The target is a putative pre-16S rRNA nuclease from a Marinimicrobia bacterium, or possibly one domain of it. The site combines loop residues, strand residues beside them, and a helix that runs into the chain's tail.

Target sequence: MSRILGVDYGERRIGLALSDPFGIIAKPLTVIDRKKTPDYLSAILETAKEKDVNKIVVGVPFTLKGEHSKQTDIVKNFIDELFTLGKIQIIPIDERLSSVAAERSLQLQGVKTGHEKGRVDETAAAIILQEYLDSQS

The starting binder is a 75-residue minibinder with three helices: NEELVELLRRMIRFFKRYFRRARRARGGGPLAPEDEAFLEVALSPVLDVHQKAFPEEGVPPEQFKRGLRKKLLRQ

Every structure and binding effect here comes from computational prediction, and none has been measured.

At the start, the binder's first helix lies against target F22, its second meets target D20, and the following loop reaches target R3, P21 and K27. Its third helix covers target I24 and I25 and extends toward D134 and S135. Each new design edits the binder and is compared with the working design, the best so far, beginning with this one.

What's the likely effect of H50N with K71T? Likely a large loss in binding. H50, in the second helix, hydrogen-bonds to target D20, while K71, in the third, rests against target I24. Both replacements are shorter and may fall short of their partners, but the model cannot place this variant reliably.

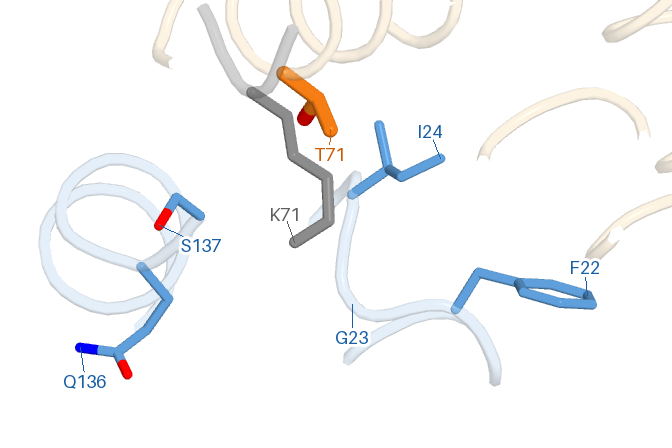
K71T near target F22, G23, I24, Q136 and S137, with the old side chain gray, the new one orange and target residues blue. Throughout, dashed lines are the polar contacts of just the one model drawn; the discussion ignores those that don't recur across predictions.

Does V5R make the binder stick better? No, predicted binding stays roughly where it was. V5, in the first helix, sits against target F22, and arginine only grazes that ring, suggesting this particular contact is dispensable. The working design keeps valine.

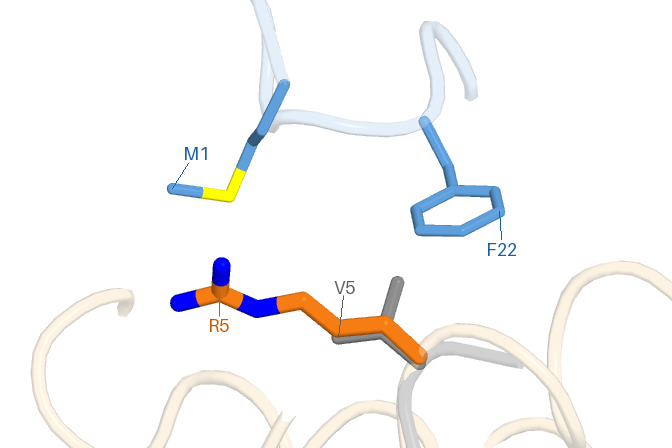
V5R beside target M1 and F22.

True or false: L8I, F54Y and F64V together would cost some binding? True, and the predicted loss is large. L8 in the first helix touches target F22, F54 in the loop touches P21 and F22, and F64 in the third helix covers I24. Reshaping these hydrophobic side chains leaves no trustworthy bound structure, and the edits cannot be judged separately here.

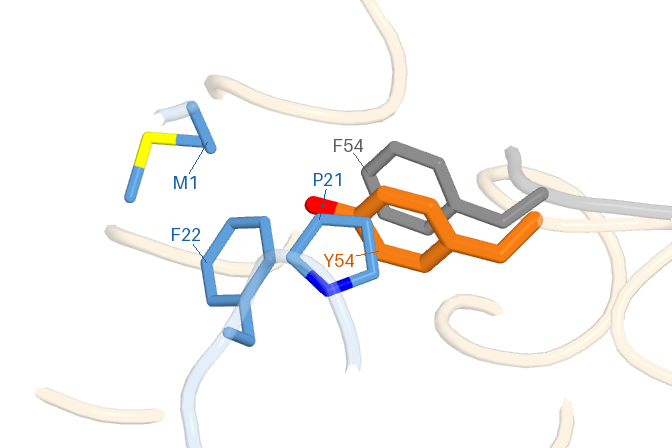
F54Y laid onto the earlier design's pose, near target M1, P21 and F22.

Does binding rise after R20N and E57R? No, it is predicted to fall. The binder's R20, in the first helix, only brushes target S137, but E57 in the loop forms a salt bridge with target R3. The variant's placement is uncertain, though putting a positive charge opposite that arginine is a plausible cause.

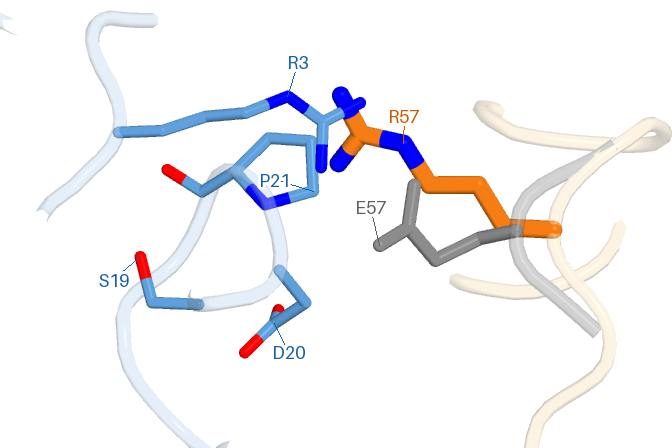
E57R laid onto the earlier design's pose, near target R3, S19, D20 and P21.

Is the variant with A37R, E57D and Q63L a poorer binder? No, it is predicted to be a better one. The shorter D57 keeps the salt bridge to target R3 while letting go of P21. L63, in the third helix, gives up glutamine's hydrogen bond to the backbone of target A26 but offers I25 a fully hydrophobic partner. Position 37, in the second helix, has no lasting contact either way. The binder's G58 also gains a backbone hydrogen bond to target K27, while its K16 loses one to S137. No single edit can claim the gain, and all three enter the working design.

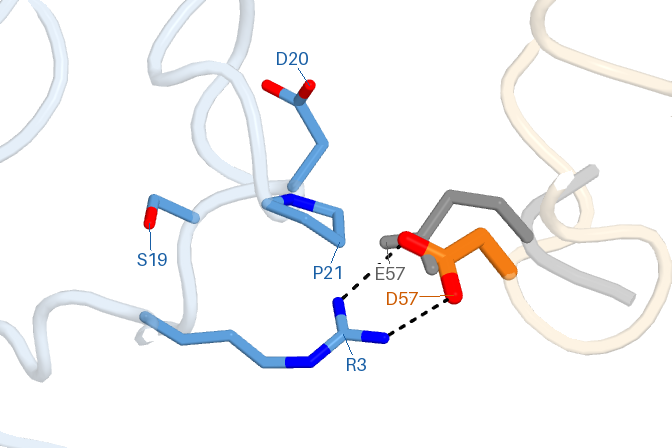
E57D with target R3, S19, D20 and P21.

What should we expect from G67A? Likely a large gain in binding. Glycine in the third helix hardly reaches target I24, whereas alanine's methyl group nestles against it. That probably fills a small gap, and alanine also favors a helix more than glycine does. Elsewhere, the binder's V59 now touches target K27 and its K71 bonds to the backbone of Q136, though D57 loses its backbone bond to K27. The edit is carried forward.

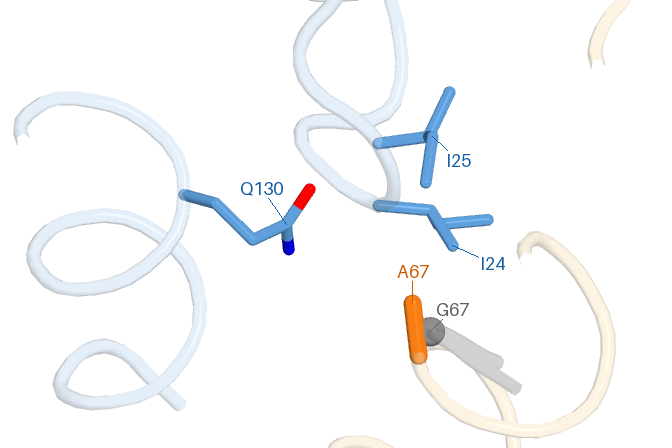
G67A near target I24, I25 and Q130.

Would V46I, D57E and G58D improve the binder's grip? No, they make predicted binding worse. Position 46, in the second helix, stays off the interface. In the loop, E57 regains target P21 and D58 adds a salt bridge to target K27. However, the binder's V59 loses I25 and K27, and its L68 loses I24. The new charge pair may not repay the lost packing.

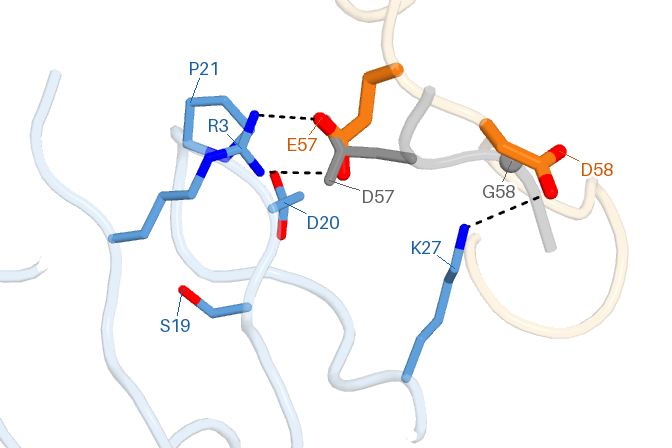
D57E and G58D with target R3, S19, D20, P21 and K27.

True or false: E56R would weaken binding? True, it is predicted to weaken it greatly. E56, in the loop, makes a backbone hydrogen bond to target K27, which R56 scarcely touches. With target R3 also nearby, this positive patch probably prefers an acidic neighbor.

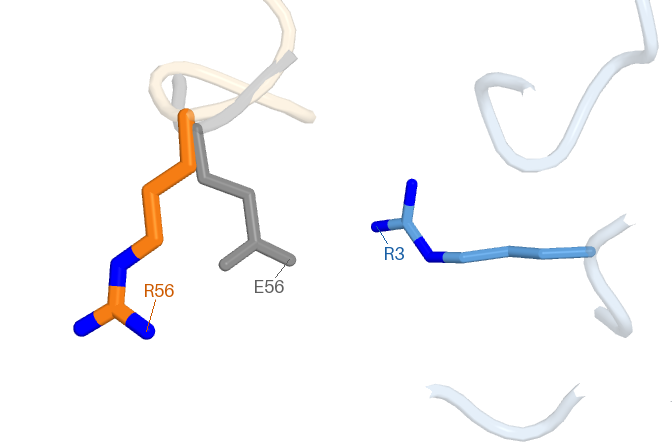
E56R beside target R3.

Does binding go up with F54Y and L68M? No, it drops sharply in the prediction, with no dependable placement. F54 lies against target P21 and F22, and L68, in the third helix, against I24. Tyrosine adds a polar hydroxyl and methionine adds flexibility, and either could unsettle these hydrophobic contacts.

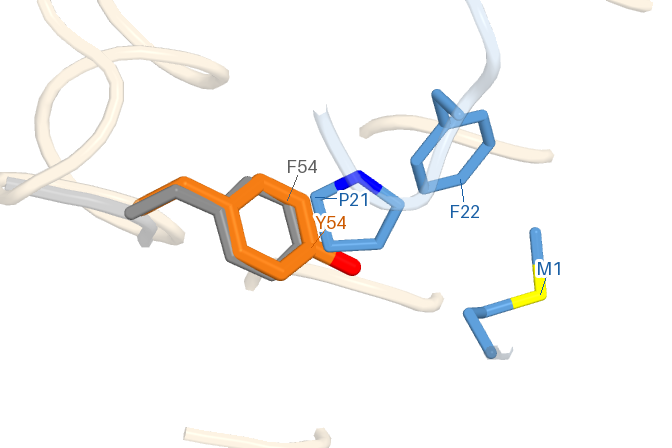
F54Y near target M1, P21 and F22.

Do R9Q and I12V make a poorer binder than the working design? Yes, a much poorer one is predicted. Both first-helix positions still touch target F22, but the binder's V5 and F54 no longer do. The smaller side chains may let the ring settle differently, loosening the pocket around it.

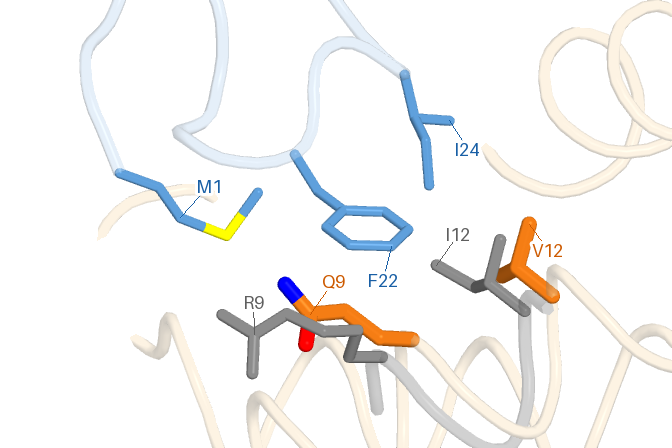
R9Q and I12V with target M1, F22 and I24.

What's the likely effect of L8N, K16Q and R74S? Likely a large loss, and the model finds no convincing way to dock the variant. Asparagine puts a polar group where L8 met target F22. Serine probably cannot match the reach of R74, which bonds to the backbone of target S135 from the binder's tail. K16, in the first helix, was only skimming target S137.

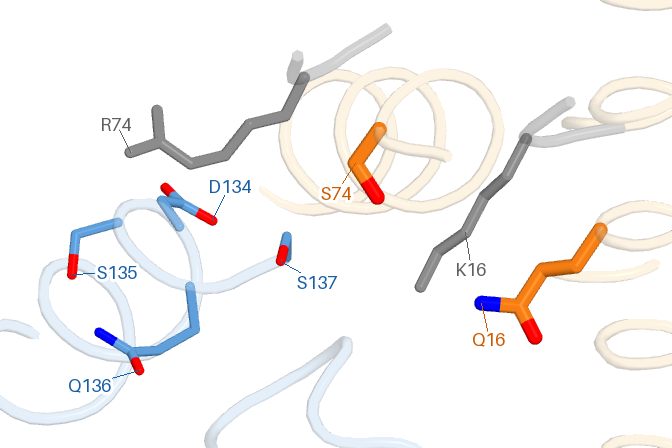
R74S and K16Q near target D134, S135, Q136 and S137.

Do E3F and I12M help the binder hold on? Yes, they improve predicted binding. Both are in the first helix, where the binder's position 3 has no persistent target contact before or after. I12 touched target F22, and the longer, unbranched methionine reaches I24 as well. That bridging is an appealing explanation, although an indirect effect of E3F cannot be excluded. Both join the working design.

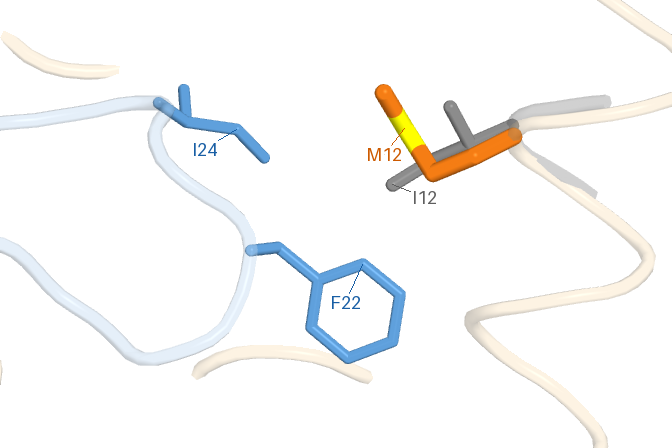
I12M with target F22 and I24.

True or false: R9I, M12F and R20G would cost binding? True, a loss is predicted. I9 and F12 still meet target F22, but position 12 no longer reaches I24, and the binder's G20 drops a faint contact with S137. Its V5 and F54 lose F22, and its E56 loses a salt bridge that the working design makes with target R3. A new backbone bond from binder Q75 to S137 apparently does not compensate. A rigid ring may fit less well than methionine.

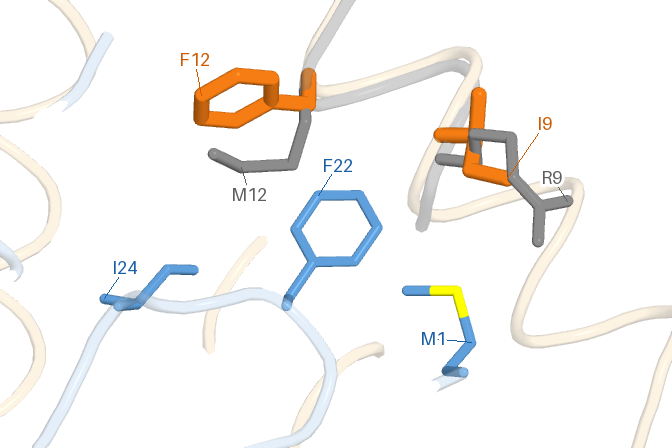
M12F and R9I with target M1, F22 and I24.

Does binding rise after H50K? No, it is predicted to fall steeply, and the binder's position becomes uncertain. Histidine both rests against target D20 and hydrogen-bonds to it. Lysine looks like a natural partner for aspartate, but this spot seems to need the ring's shape and bonding geometry more than a positive charge.

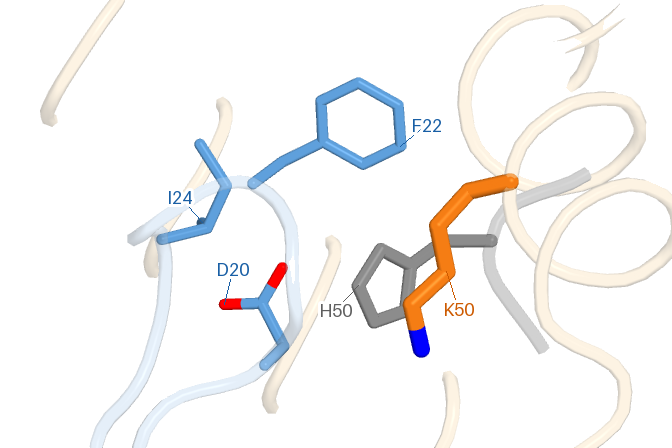
H50K near target D20, F22 and I24.

Is the A32S variant a poorer binder? No, it is predicted to be equivalent. This position, in the loop after the first helix, stays clear of the target with either residue. The working design keeps alanine.

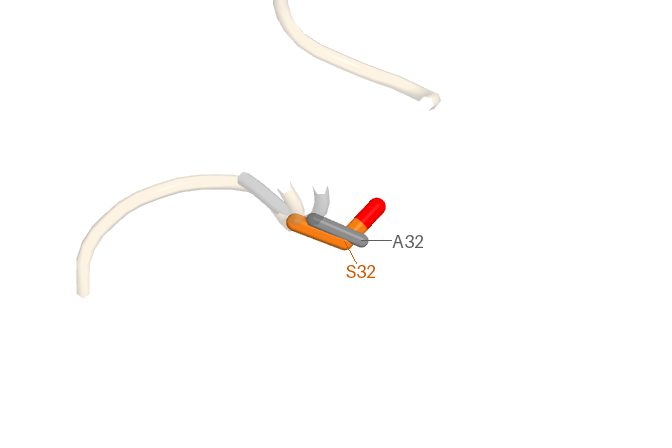
A32S, with no target residue close enough to be drawn.

What is likely to follow from D57Y and R74Q? A large predicted loss in binding. Tyrosine spreads over target L18, S19, D20, I25 and K27, but trades the salt bridge with R3 for a hydrogen bond. Q74 leaves target S135 for the backbone of L133, D134 and Q136. The binder's E56 also loses its bridge to R3, L63 loses I25, and K71 shifts from Q136 to I24. The fresh contacts seem a poor exchange for the charge pairing and packing they displace.

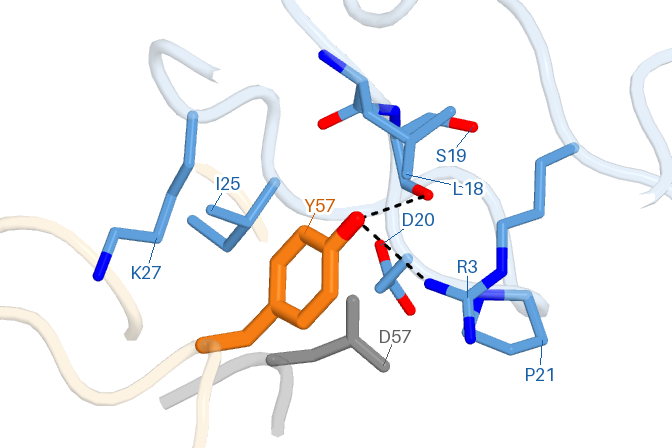
D57Y with target R3, L18, S19, D20, P21, I25 and K27.

Would F54Y, D57R and R74Q make the binder stick better? No, they make predicted binding much worse, with no reliable bound structure. They alter the contacts with target P21 and F22, R3, and S135, respectively. Charge repulsion between binder R57 and target R3 is one suspect, and tyrosine at 54 again accompanies an uncertain placement, but neither is isolated.

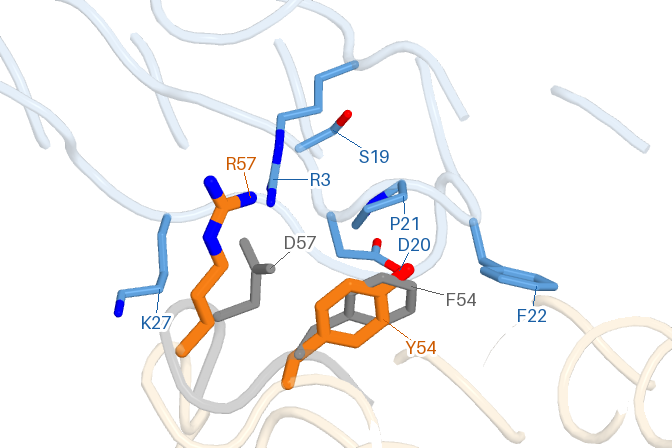
D57R and F54Y laid onto the earlier design's pose, near target R3, D20, P21, F22 and K27.

True or false: L8I alone would cost binding? False, binding is predicted to hold. Isoleucine keeps leucine's contact with target F22, although the binder's M12 slips off that ring. This suggests that F54Y or F64V mattered more in the earlier design combining all three. The working design keeps leucine.

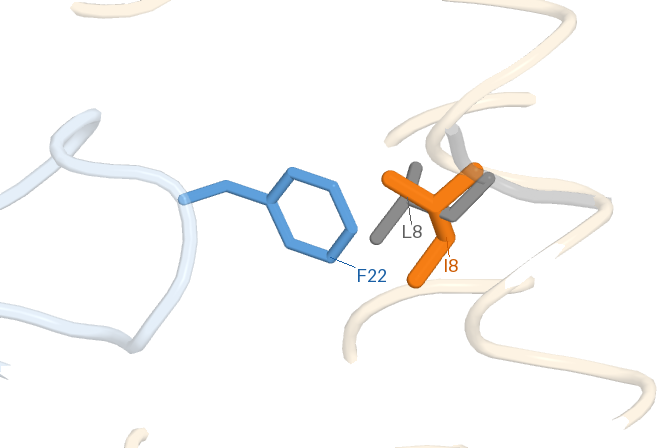
L8I beside target F22.

Does binding climb after V5I, K16R and D57E? No, it is predicted to fall a long way. I5 still touches target F22, and R16, like lysine, only grazes S137. E57 keeps the bridge to target R3 and adds P21 and a backbone bond to K27, but neighboring E56 loses its bonds to both R3 and K27. The binder's M12 also loses F22, while its K71 gains I24. The longer acid may disturb the loop, though these modest changes do not clearly explain so large a drop.

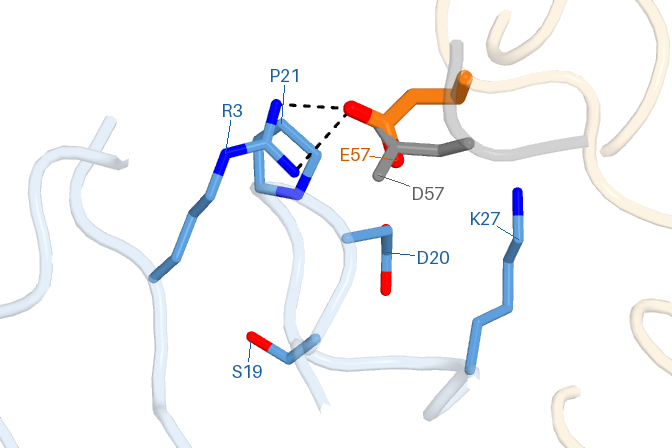
D57E with target R3, S19, D20, P21 and K27.

The best design overall carries E3F, I12M, A37R, E57D, Q63L and G67A. It is predicted to bind far better than the starting binder, with a confidently modelled interface.

Final sequence: NEFLVELLRRMMRFFKRYFRRARRARGGGPLAPEDERFLEVALSPVLDVHQKAFPEDGVPPELFKRALRKKLLRQ

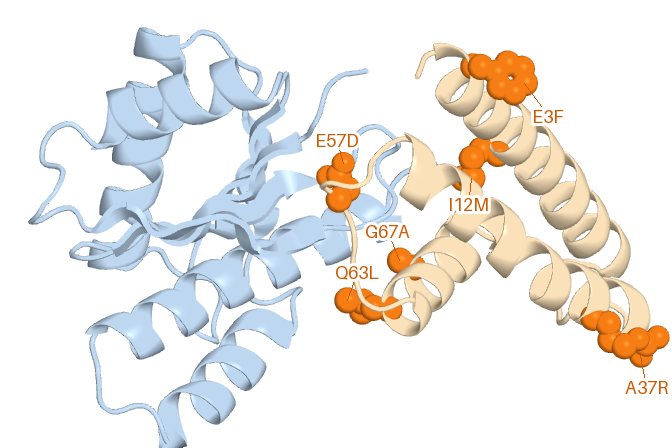
The whole final complex, with the target pale blue, the binder pale orange and side chains that differ from the start as orange spheres.

For this target, the predictions favor a close hydrophobic fit around its P21, F22, I24 and I25. Binder L8, R9, M12 and F54 surround F22, with leucine or isoleucine serving at 8 and some freedom at 5. Binder L63, F64, A67 and L68 cover I24 and I25, and alanine at 67 is the clearest single improvement.

Around that core, they favor histidine at binder position 50 for target D20, and acidic residues at 56 and 57 facing target R3 and K27, with aspartate at 57 in the best designs. Binder K70 pairs with target D134, while the long side chains of K71 and R74 reach the backbone near the target's tail.

The predictions argue against lysine at 50 and a positive charge at 56. Less firmly, since these edits came with others, they disfavor arginine or tyrosine at 57, tyrosine at 54, shortening 9 and 12 together, and replacing R74. They also discourage adding new contacts at the expense of the existing packing and salt bridges.